# A nanobody interface on an actinomycete phosphopantetheine-binding protein

## The starting design

The starting design was a 120-residue nanobody (VHH) modelled against a phosphopantetheine-binding protein from Actinomycetes.

Target sequence: MHEEVRAVLRTVPKLAGVVDTLPVDADLWAAGMDSLTSVHVMVRLEDHFDLQFSEDALTRDTFGSIQAIAAAVSAVVASREGVTR

Starting nanobody: EVQLAESGGGLVEPGGSLRLSCAASGRISDILYMGWGRQAPGKQRELVATISKRMSIFYVDSVKGRFTISRDNAKNTVYLQMNSLKPEDTAVYYCNALVRLKSGHEVYSWGQGTQVTVSS

Here is the predicted structure of the unmutated complex.
């Protein structure tokens, strides 16, 4: 999951220059994440994983690290098993 | 090329309501998200609300419960219903969109902006 998330982040120009070397727990907000960038990340994650985030899942903490994003994606995937076909 | 045309701004008293509209046009294959940002004088532009093509919605905390974003995919249009307006909502409101062009390229665009003024 972390490497798929990293691949999505690589497609976002503001993060592309740093994402390959960031530890999975590194602070993305310190590395260039901002509110607009987090929306671009969210949209690309939804397209890549074919999922929809709830409003409650779309928080600053969710986009705080590769690890946090991967946890949020995994939670949505797990909760949607057998719901979306 | 993508064009974003905003409308619906104006002057309103505190507690009032406005509805912003923004229509996207051009050689568009798909609109990945649309939304609104705003910029008050002397401040940086901030994101206000977005809605993805999968209907995931984000609001900045200061507008939750007061603003509602929606989109009409058939018209490539996003709306922002702004209720319970406060003087601190005064800003130029900019439509934004991330679109996939018919060429396959993705383009992120901002509109020219529409002024919203909340004042007695």
């Amino acid at each position: 999951m972390h490497e798929e998330v990293r691949a999505v982040l690589r497609t976002v120009p503001k993060l592309a220059g740093v994402v390959d070397t960031l530890p999975v727990d590194a602070d993305l907000w310190a590395a260039g994440m901002d509110s607009l960038t987090s929306v671009h990340v969210m949209v690309r994650l939804e397209d890549h994983f074919d999922l929809q985030f709830s409003e409650d899942a779309l928080t600053r903490d969710t986009f705080g690290s590769i690890q946090a994003i991967a946890a949020a994606v995994s939670a949505v995937v797990a909760s949607r098993e057998g719901v979306t076909r | 090329e993508v064009q974003l045309a905003e409308s619906g701004g104006g002057l309103v008293e505190p507690g009032g309501s406005l509805r912003l509209s923004c229509a996207a046009s051009g050689r568009i294959s798909d609109i990945l998200y649309m939304g609104w940002g705003r910029q008050a004088p002397g401040k940086q532009r901030e994101l206000v609300a977005t809605i993805s093509k999968r209907m995931s919605i984000f609001y900045v905390d200061s507008v939750k419960g007061r603003f509602t974003i929606s989109r009409d995919n058939a018209k490539n249009t996003v709306y922002l219903q702004m209720n319970s307006l406060k003087p601190e909502d005064t800003a130029v409101y900019y439509c934004n969109a991330l679109v996939r062009l018919k060429s396959g390229h993705e383009v992120y665009s901002w509109g020219q902006g529409t002024q919203v003024t909340v004042s007695s």

All structures were computer models, and every effect on binding was predicted from them rather than measured. Numbering is sequential along each chain and follows no antibody scheme.

The nanobody lay against a helical stretch of the target and the loop after it. In CDR1, Leu32 and Tyr33 covered target Val43, with Tyr33 also reaching Val39 and His40. Framework Leu47 rested on target Ser35 and Leu36. In CDR2, Thr50 touched target Val39, Ser52, Arg54 and Ser56 gathered around target Glu46, and Tyr59 lay against target Glu55. From CDR3, Tyr108 met target Leu36 and His40, while Arg100 and Glu106 formed salt bridges with target Asp47 and Arg44, respectively.

Each step tested a pair of substitutions on the running best, which was replaced only when the variant was predicted to improve on it.

## The acidic patch and the neighbouring helix face

Step 1. For the p.Arg54Leu + p.Leu98Ile variant, the predicted strength of binding shrank. Binder Arg54 had formed salt bridges with target Asp47 and Asp50 and hydrogen bonds to Glu46 and Gln52, whereas binder Leu98 only grazed the target. The variant could not be placed reliably. Leucine has no charge to offer an acidic patch, which made position 54 the likelier cause. The starting design remained the running best.

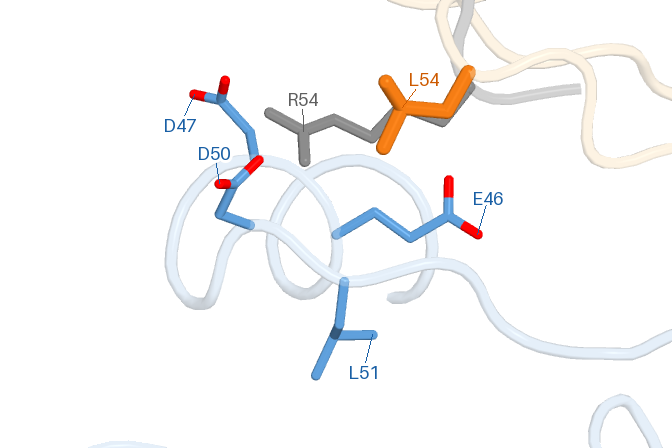
Binder p.Arg54Leu beside target Glu46, Asp47 and Asp50, with the old side chain in gray, the new one in orange and target residues in blue. Throughout, dashed lines are the polar contacts of just the one model drawn; a bond that most other predictions lack is treated as absent in the text.

Step 2. Assuming the binder acquired p.Leu32Arg + p.Tyr33Phe, the complex was expected to be more stable. Arg32 traded leucine's contact with target Val43 for a salt bridge to Asp47, despite the like charge of target Arg44 nearby. Phe33 gave up the hydrogen bond to target His40 but still covered Val39, His40 and Val43, and binder Leu98 settled against His40. The new charge pair or the less polar ring could have helped, and both were carried forward.

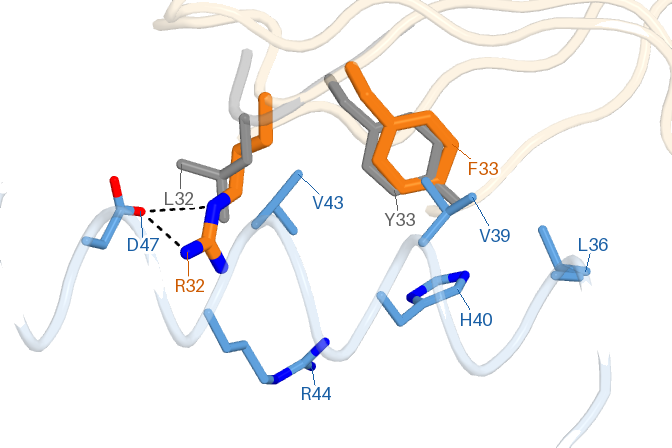
Binder p.Leu32Arg + p.Tyr33Phe with target Val39, His40, Val43, Arg44 and Asp47.

## CDR2 around target Glu46

Step 3. Swapped into the running best, p.Arg54Tyr + p.Ser56Gln severely impaired predicted binding, and no dependable pose emerged. Binder Ser56 had fitted against target Met42 while hydrogen bonding to Glu46 and the backbone of Phe53. Glutamine was probably too long to reproduce that arrangement, and tyrosine could not replace the salt bridges of Arg54.

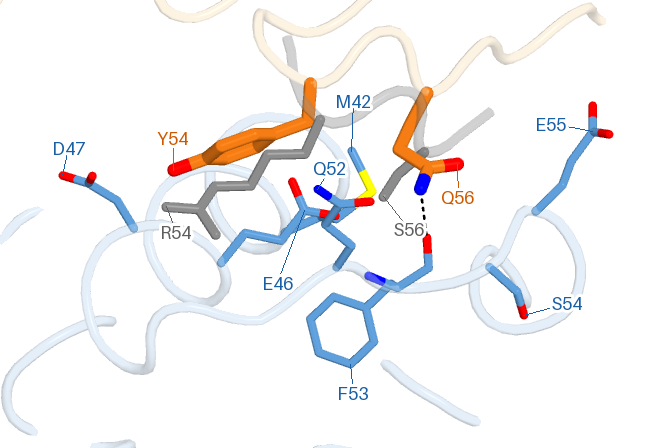
Binder p.Arg54Tyr + p.Ser56Gln near target Met42, Glu46, Asp47 and Phe53.

Step 4. Given p.Arg32Val + p.Ser52Phe, the binder was predicted to bind much worse. The model could not settle on a complex. Valine removed the charge that had paired with target Asp47, and phenylalanine put a large ring where Ser52 had touched target Met42 and hydrogen bonded to Glu46. Since the starting design had docked with a hydrophobic residue at 32, crowding at 52 seemed the stronger explanation.

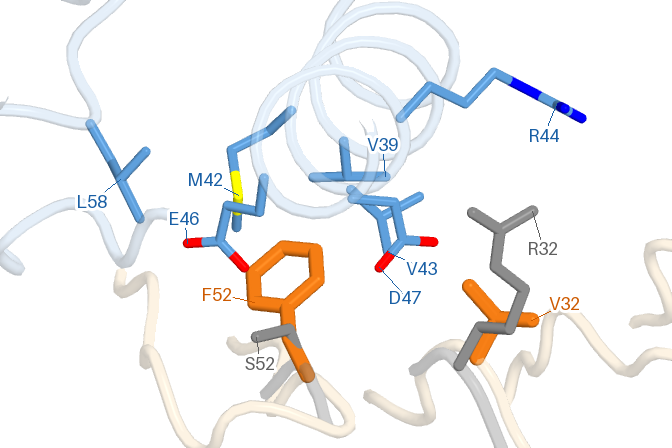
Binder p.Arg32Val + p.Ser52Phe among target Met42, Val43, Glu46 and Asp47.

Step 5. When p.Arg32Ile + p.Ser52Asp was introduced, the computed verdict was a large impairment, again without a trustworthy pose. The same two sets of contacts were at stake. Aspartate is fairly small, but it would have replaced a hydrogen-bond donor with a negative charge beside target Glu46. That repulsion plausibly added to the loss of the Arg32 salt bridge.

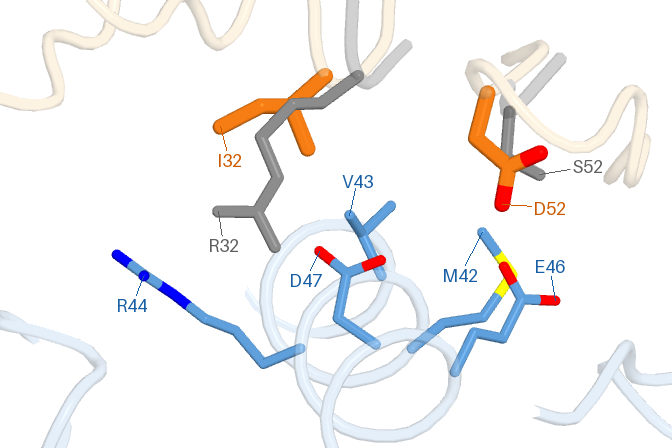
Binder p.Arg32Ile + p.Ser52Asp near target Met42, Glu46 and Asp47.

## Target Leu36, Leu58 and the helix between them

Step 6. For the p.Phe58Trp + p.Tyr108Phe variant, predicted binding grew stronger. Binder Phe58 had scarcely reached target Leu58, and the larger tryptophan now lay against it. Phe108 kept tyrosine's contacts with target Leu36 and His40, so the hydroxyl appeared dispensable. Better hydrophobic coverage was a reasonable explanation, although neither substitution was tested alone. This variant became the running best.

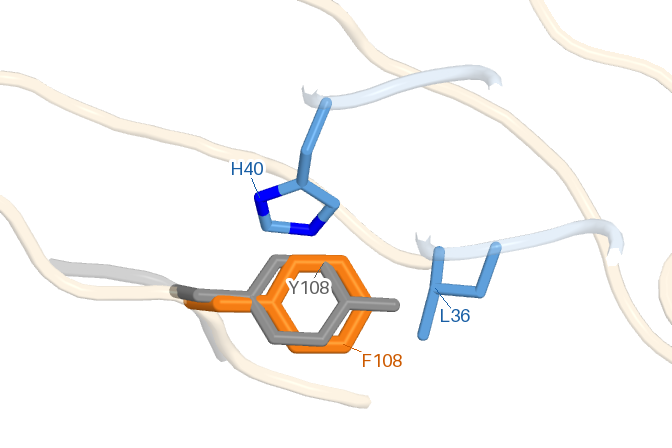
Binder p.Tyr108Phe against target Leu36 and His40.

Step 7. Assuming the binder took on p.Arg32Asp + p.Met55Gly, the modelled complex was less stable. Asp32 touched target Val43 but faced Asp47 with a like charge where there had been a salt bridge. Gly55 lost methionine's backbone hydrogen bond to target Gln52, and binder Ser52 and Phe108 slipped from target Met42 and His40, respectively. Binder Lys53 picked up Asp47 and Arg54 gained a hydrogen bond to the target Leu51 backbone, but these apparently did not make up for the losses.

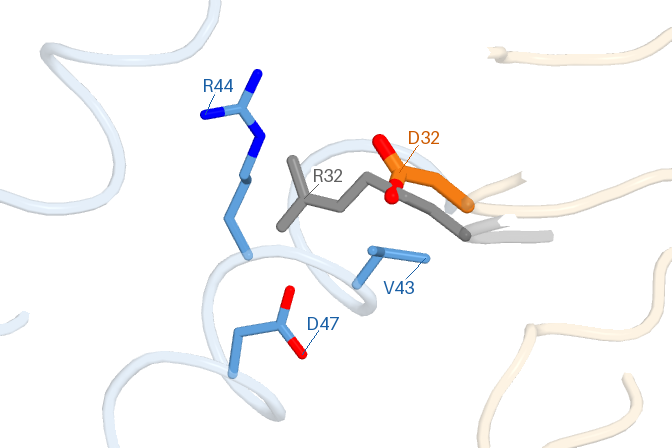
Binder p.Arg32Asp beside target Val43, Arg44 and Asp47.

Step 8. Swapped into the running best, p.Phe33Leu + p.Ser52Gly left predicted binding about the same and was not kept. Leu33 held target Val39 and Val43 but lacked the ring's reach to Leu36 and His40. Gly52 made no lasting contact, and binder Met55 lost its bond to target Gln52. New packing may have compensated, with binder Arg32 meeting target Val43 and binder Leu47 and Trp58 meeting Val39. The Ser52 hydrogen bond was therefore not essential in this setting.

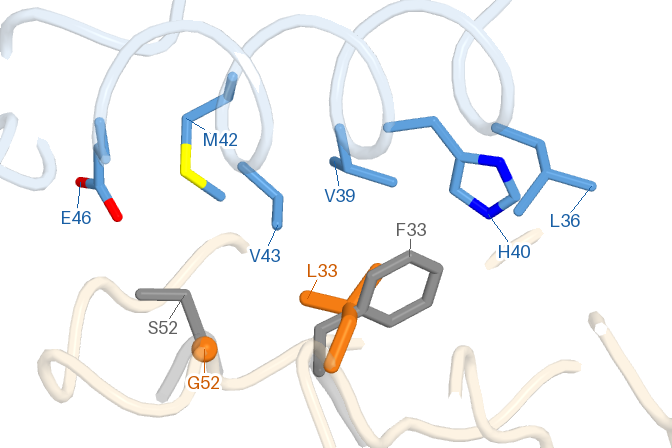
Binder p.Phe33Leu + p.Ser52Gly with target Leu36, Val39, His40, Val43 and Glu46.

## Target Met42, the adjoining loop and the flanking contacts

Step 9. Given p.Ser52Arg + p.Ser56Arg, the binder was expected to bind far worse, and its position became uncertain. Both serines had sat against target Met42 and hydrogen bonded to Glu46. Arginine would complement the glutamate in charge, but two such long side chains probably could not fit where the surfaces came so close.

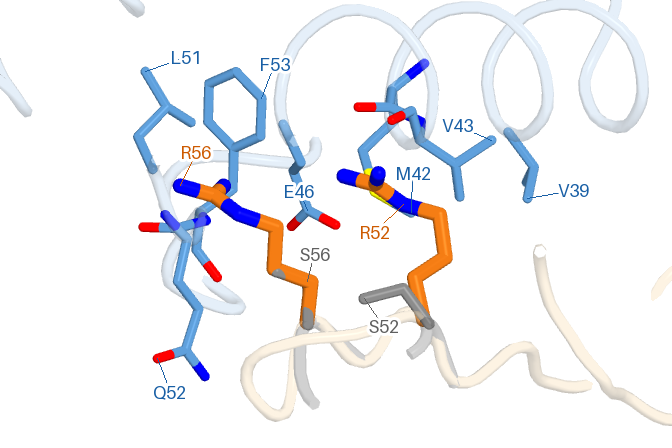
Binder p.Ser52Arg + p.Ser56Arg overlaid on the earlier pose, near target Met42, Glu46 and Phe53.

Step 10. When p.Arg54Tyr + p.Ser56Thr was introduced, the predicted verdict was impairment. Thr56 preserved serine's hydrogen bonds to target Glu46 and Phe53 and also reached target Leu58. Tyr54 lay along target Glu46, Asp47 and Gln52 and hydrogen bonded to Asp47, but both salt bridges were gone, as was the bond from binder Met55 to Gln52. The missing charge seemed the main cost. The milder result than in step 3, which also had Tyr54, suggested that threonine suited position 56 better than glutamine.

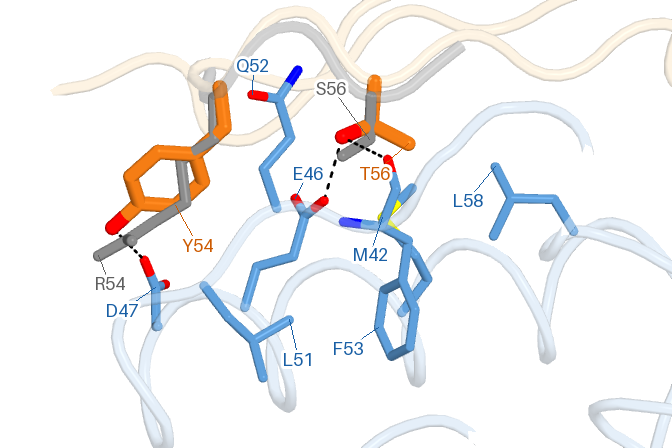
Binder p.Arg54Tyr + p.Ser56Thr with target Glu46, Asp47, Gln52, Phe53 and Leu58.

Step 11. For the p.Ser52Tyr + p.Ile57Met variant, computed binding strength fell sharply, and no convincing complex formed. Binder Ile57 had only brushed target Glu55 and Leu58, so it had little contact to lose. As with phenylalanine in step 4, a ring at 52 probably overfilled the space beside target Met42 and Glu46.

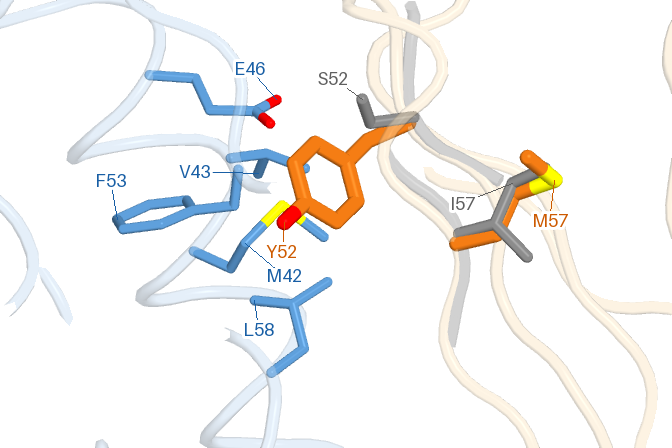
Binder p.Ser52Tyr + p.Ile57Met overlaid on the earlier pose, near target Met42, Glu46 and Leu58.

Step 12. Assuming the binder acquired p.Phe33Lys + p.Met55Leu, the complex was predicted to be much less stable. No reliable pose was found. Phe33 had covered target Leu36, Val39, His40 and Val43, a mostly nonpolar surface where burying a lysine charge would be costly. Binder Met55 had bonded to target Gln52 through its backbone, which leucine could also supply, so suspicion fell mainly on Lys33.

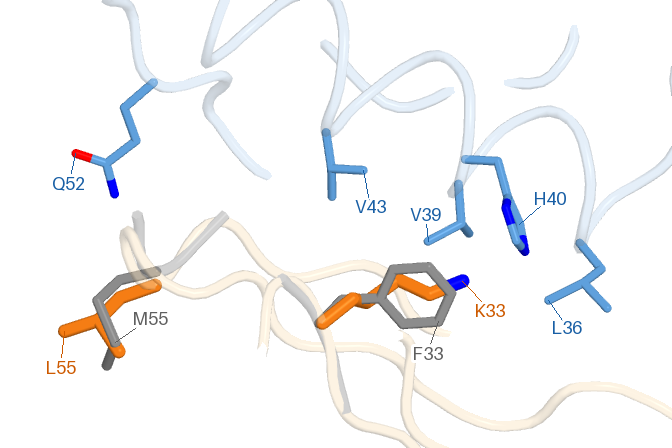
Binder p.Phe33Lys + p.Met55Leu overlaid on the earlier pose, with target Leu36, Val39, His40, Val43 and Gln52.

Step 13. Swapped into the running best, p.Ser56Tyr + p.Trp58Met greatly weakened predicted binding and left the pose unresolved. Tyrosine was likely too bulky for the serine's niche among target Met42, Glu46 and Phe53. Methionine also removed the broad ring that had covered target Leu58, and the two effects could not be separated.

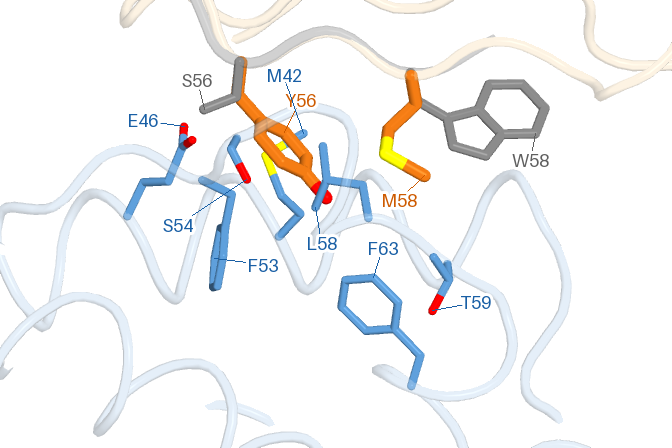
Binder p.Ser56Tyr + p.Trp58Met overlaid on the earlier pose, near target Met42, Glu46, Phe53 and Leu58.

Step 14. Given p.Ser56Pro + p.Glu106Leu, the binder was predicted to hold the target far less well, with no credible docking. Proline has neither a hydroxyl nor a backbone NH to donate to target Glu46 or Phe53, and it may have distorted CDR2. Leucine at 106 also removed the charge that had paired with target Arg44.

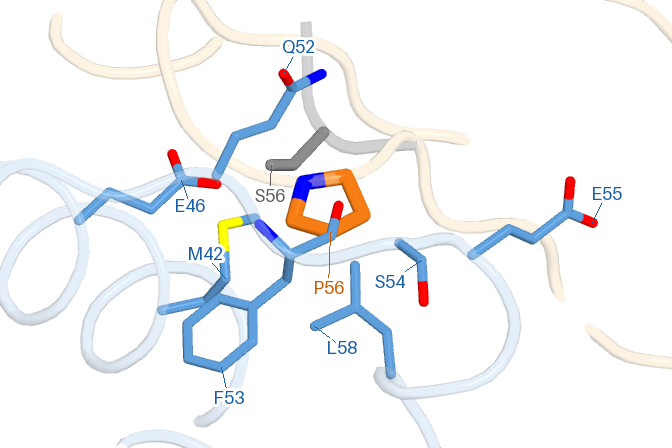
Binder p.Ser56Pro overlaid on the earlier pose, beside target Met42, Glu46 and Phe53.

Step 15. When p.Arg54Gln + p.Ser56Phe was introduced, the modelled verdict was severe impairment, and the binder had no well-defined position. Glutamine could hydrogen bond but could not form arginine's salt bridges with target Asp47 and Asp50. Phenylalanine probably crowded target Met42 and Phe53 while offering no hydroxyl to Glu46.

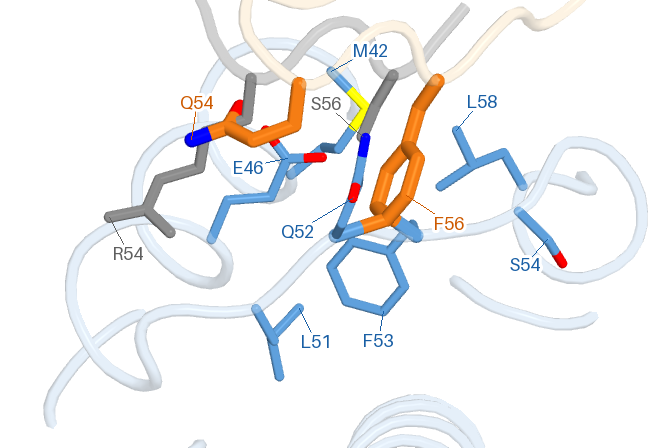
Binder p.Arg54Gln + p.Ser56Phe near target Met42, Glu46, Gln52 and Phe53.

Step 16. For the p.Ser56Asp + p.Glu106Leu variant, predicted binding dropped steeply, with no dependable pose. Aspartate would have set a negative charge against target Glu46, where serine had hydrogen bonded. As in step 14, the partner for target Arg44 was removed at the same time, so the value of binder Glu106 alone remained unknown.

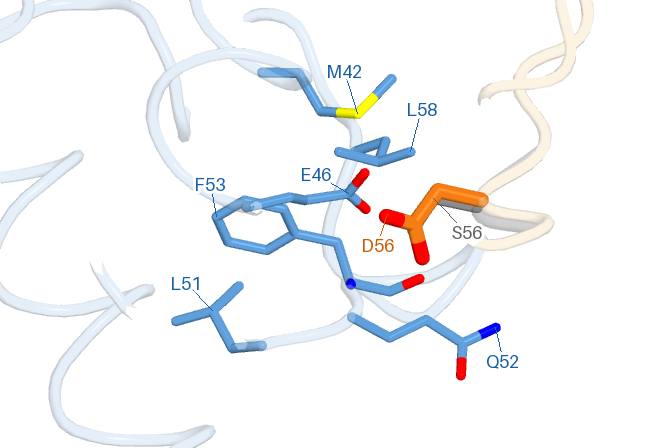
Binder p.Ser56Asp overlaid on the earlier pose, beside target Met42, Glu46 and Phe53.

Step 17. Assuming the binder took on p.Ser56Thr + p.Tyr59Arg, the complex was expected to be far more stable. Thr56 kept serine's packing and both hydrogen bonds, while Arg59 turned tyrosine's simple contact with target Glu55 into a salt bridge. Binder Ile57 now also met Glu55, Trp58 reached target Val39, and Arg54 bonded to the target Leu51 backbone, though the bond from binder Met55 to Gln52 was lost. The new charge pair was a plausible contributor, but its share was not isolated from threonine's. Both substitutions entered the running best.

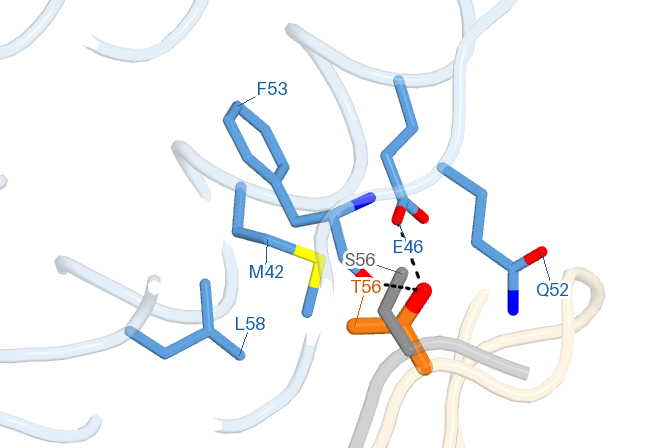
Binder p.Ser56Thr with target Met42, Glu46, Phe53 and Leu58.

## The helix face at target His40

Step 18. Swapped into the running best, p.Phe33Trp + p.Leu98Ile strongly impaired predicted binding. Trp33 still covered target Leu36, Val39 and Val43 but no longer His40, which Ile98 touched as leucine had. Binder Phe108 also lost His40, and Ser52 lost its hydrogen bond to target Glu46. Similar losses had been tolerated in step 8, so the contacts did not fully explain the drop. The larger ring may have pushed the surfaces out of register, though Ile98 could not be cleared.

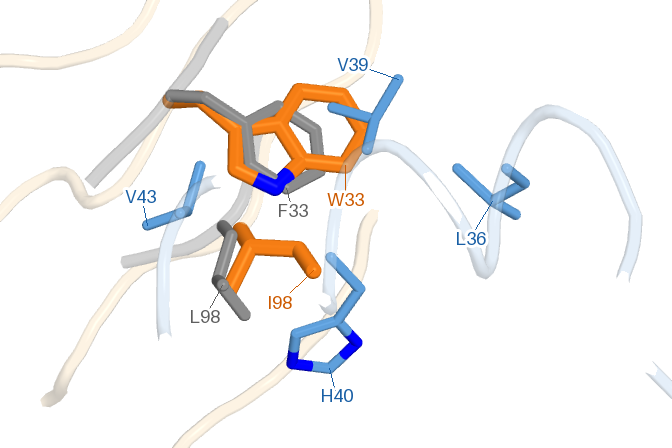
Binder p.Phe33Trp + p.Leu98Ile against target Leu36, Val39, His40 and Val43.

## What the predictions favored across the interface

The overall best was the design from step 17, carrying p.Leu32Arg + p.Tyr33Phe + p.Ser56Thr + p.Phe58Trp + p.Tyr59Arg + p.Tyr108Phe. Its interface was modelled with confidence, and it was predicted to bind far better than the starting design.

Final nanobody: EVQLAESGGGLVEPGGSLRLSCAASGRISDIRFMGWGRQAPGKQRELVATISKRMTIWRVDSVKGRFTISRDNAKNTVYLQMNSLKPEDTAVYYCNALVRLKSGHEVFSWGQGTQVTVSS

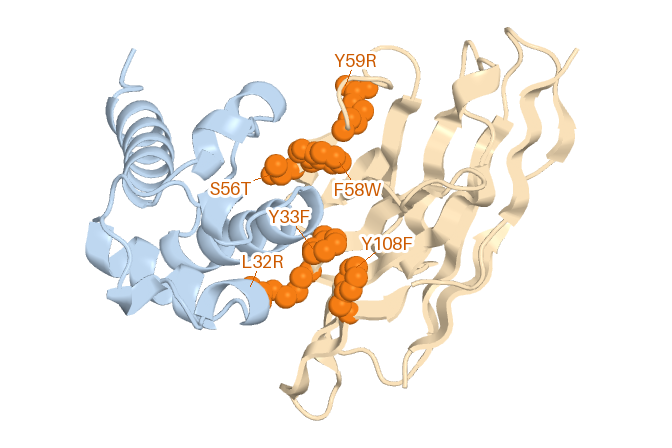
The whole final complex, with the target in pale blue, the binder in pale orange and the side chains that differ from the start as orange spheres.

Because substitutions came in pairs, the preferences at single positions were inferences. The predictions favored positive charge facing the target's acidic residues: binder Arg54 at Asp47 and Asp50, Arg32 at Asp47, and Arg59 at Glu55. Binder Glu106 supplied the opposite charge for target Arg44.

Over the target's Leu36, Val39, His40 and Val43, they favored nonpolar side chains, with phenylalanine at binder positions 33 and 108, supported by Leu47 and Leu98. Binder Trp58 extended that cover to target Leu58. Leucine was tolerated at 33 alongside Gly52, whereas variants with lysine or tryptophan at 33 fared much worse.

Beside target Met42 and Glu46, the predictions favored small, uncharged residues: serine or possibly glycine at binder position 52, and threonine or serine at 56, hydrogen bonding to Glu46 and the Phe53 backbone. They argued against rings, long side chains or aspartate at either position, proline at 56, negative charge at 32, and giving up the arginine at 54.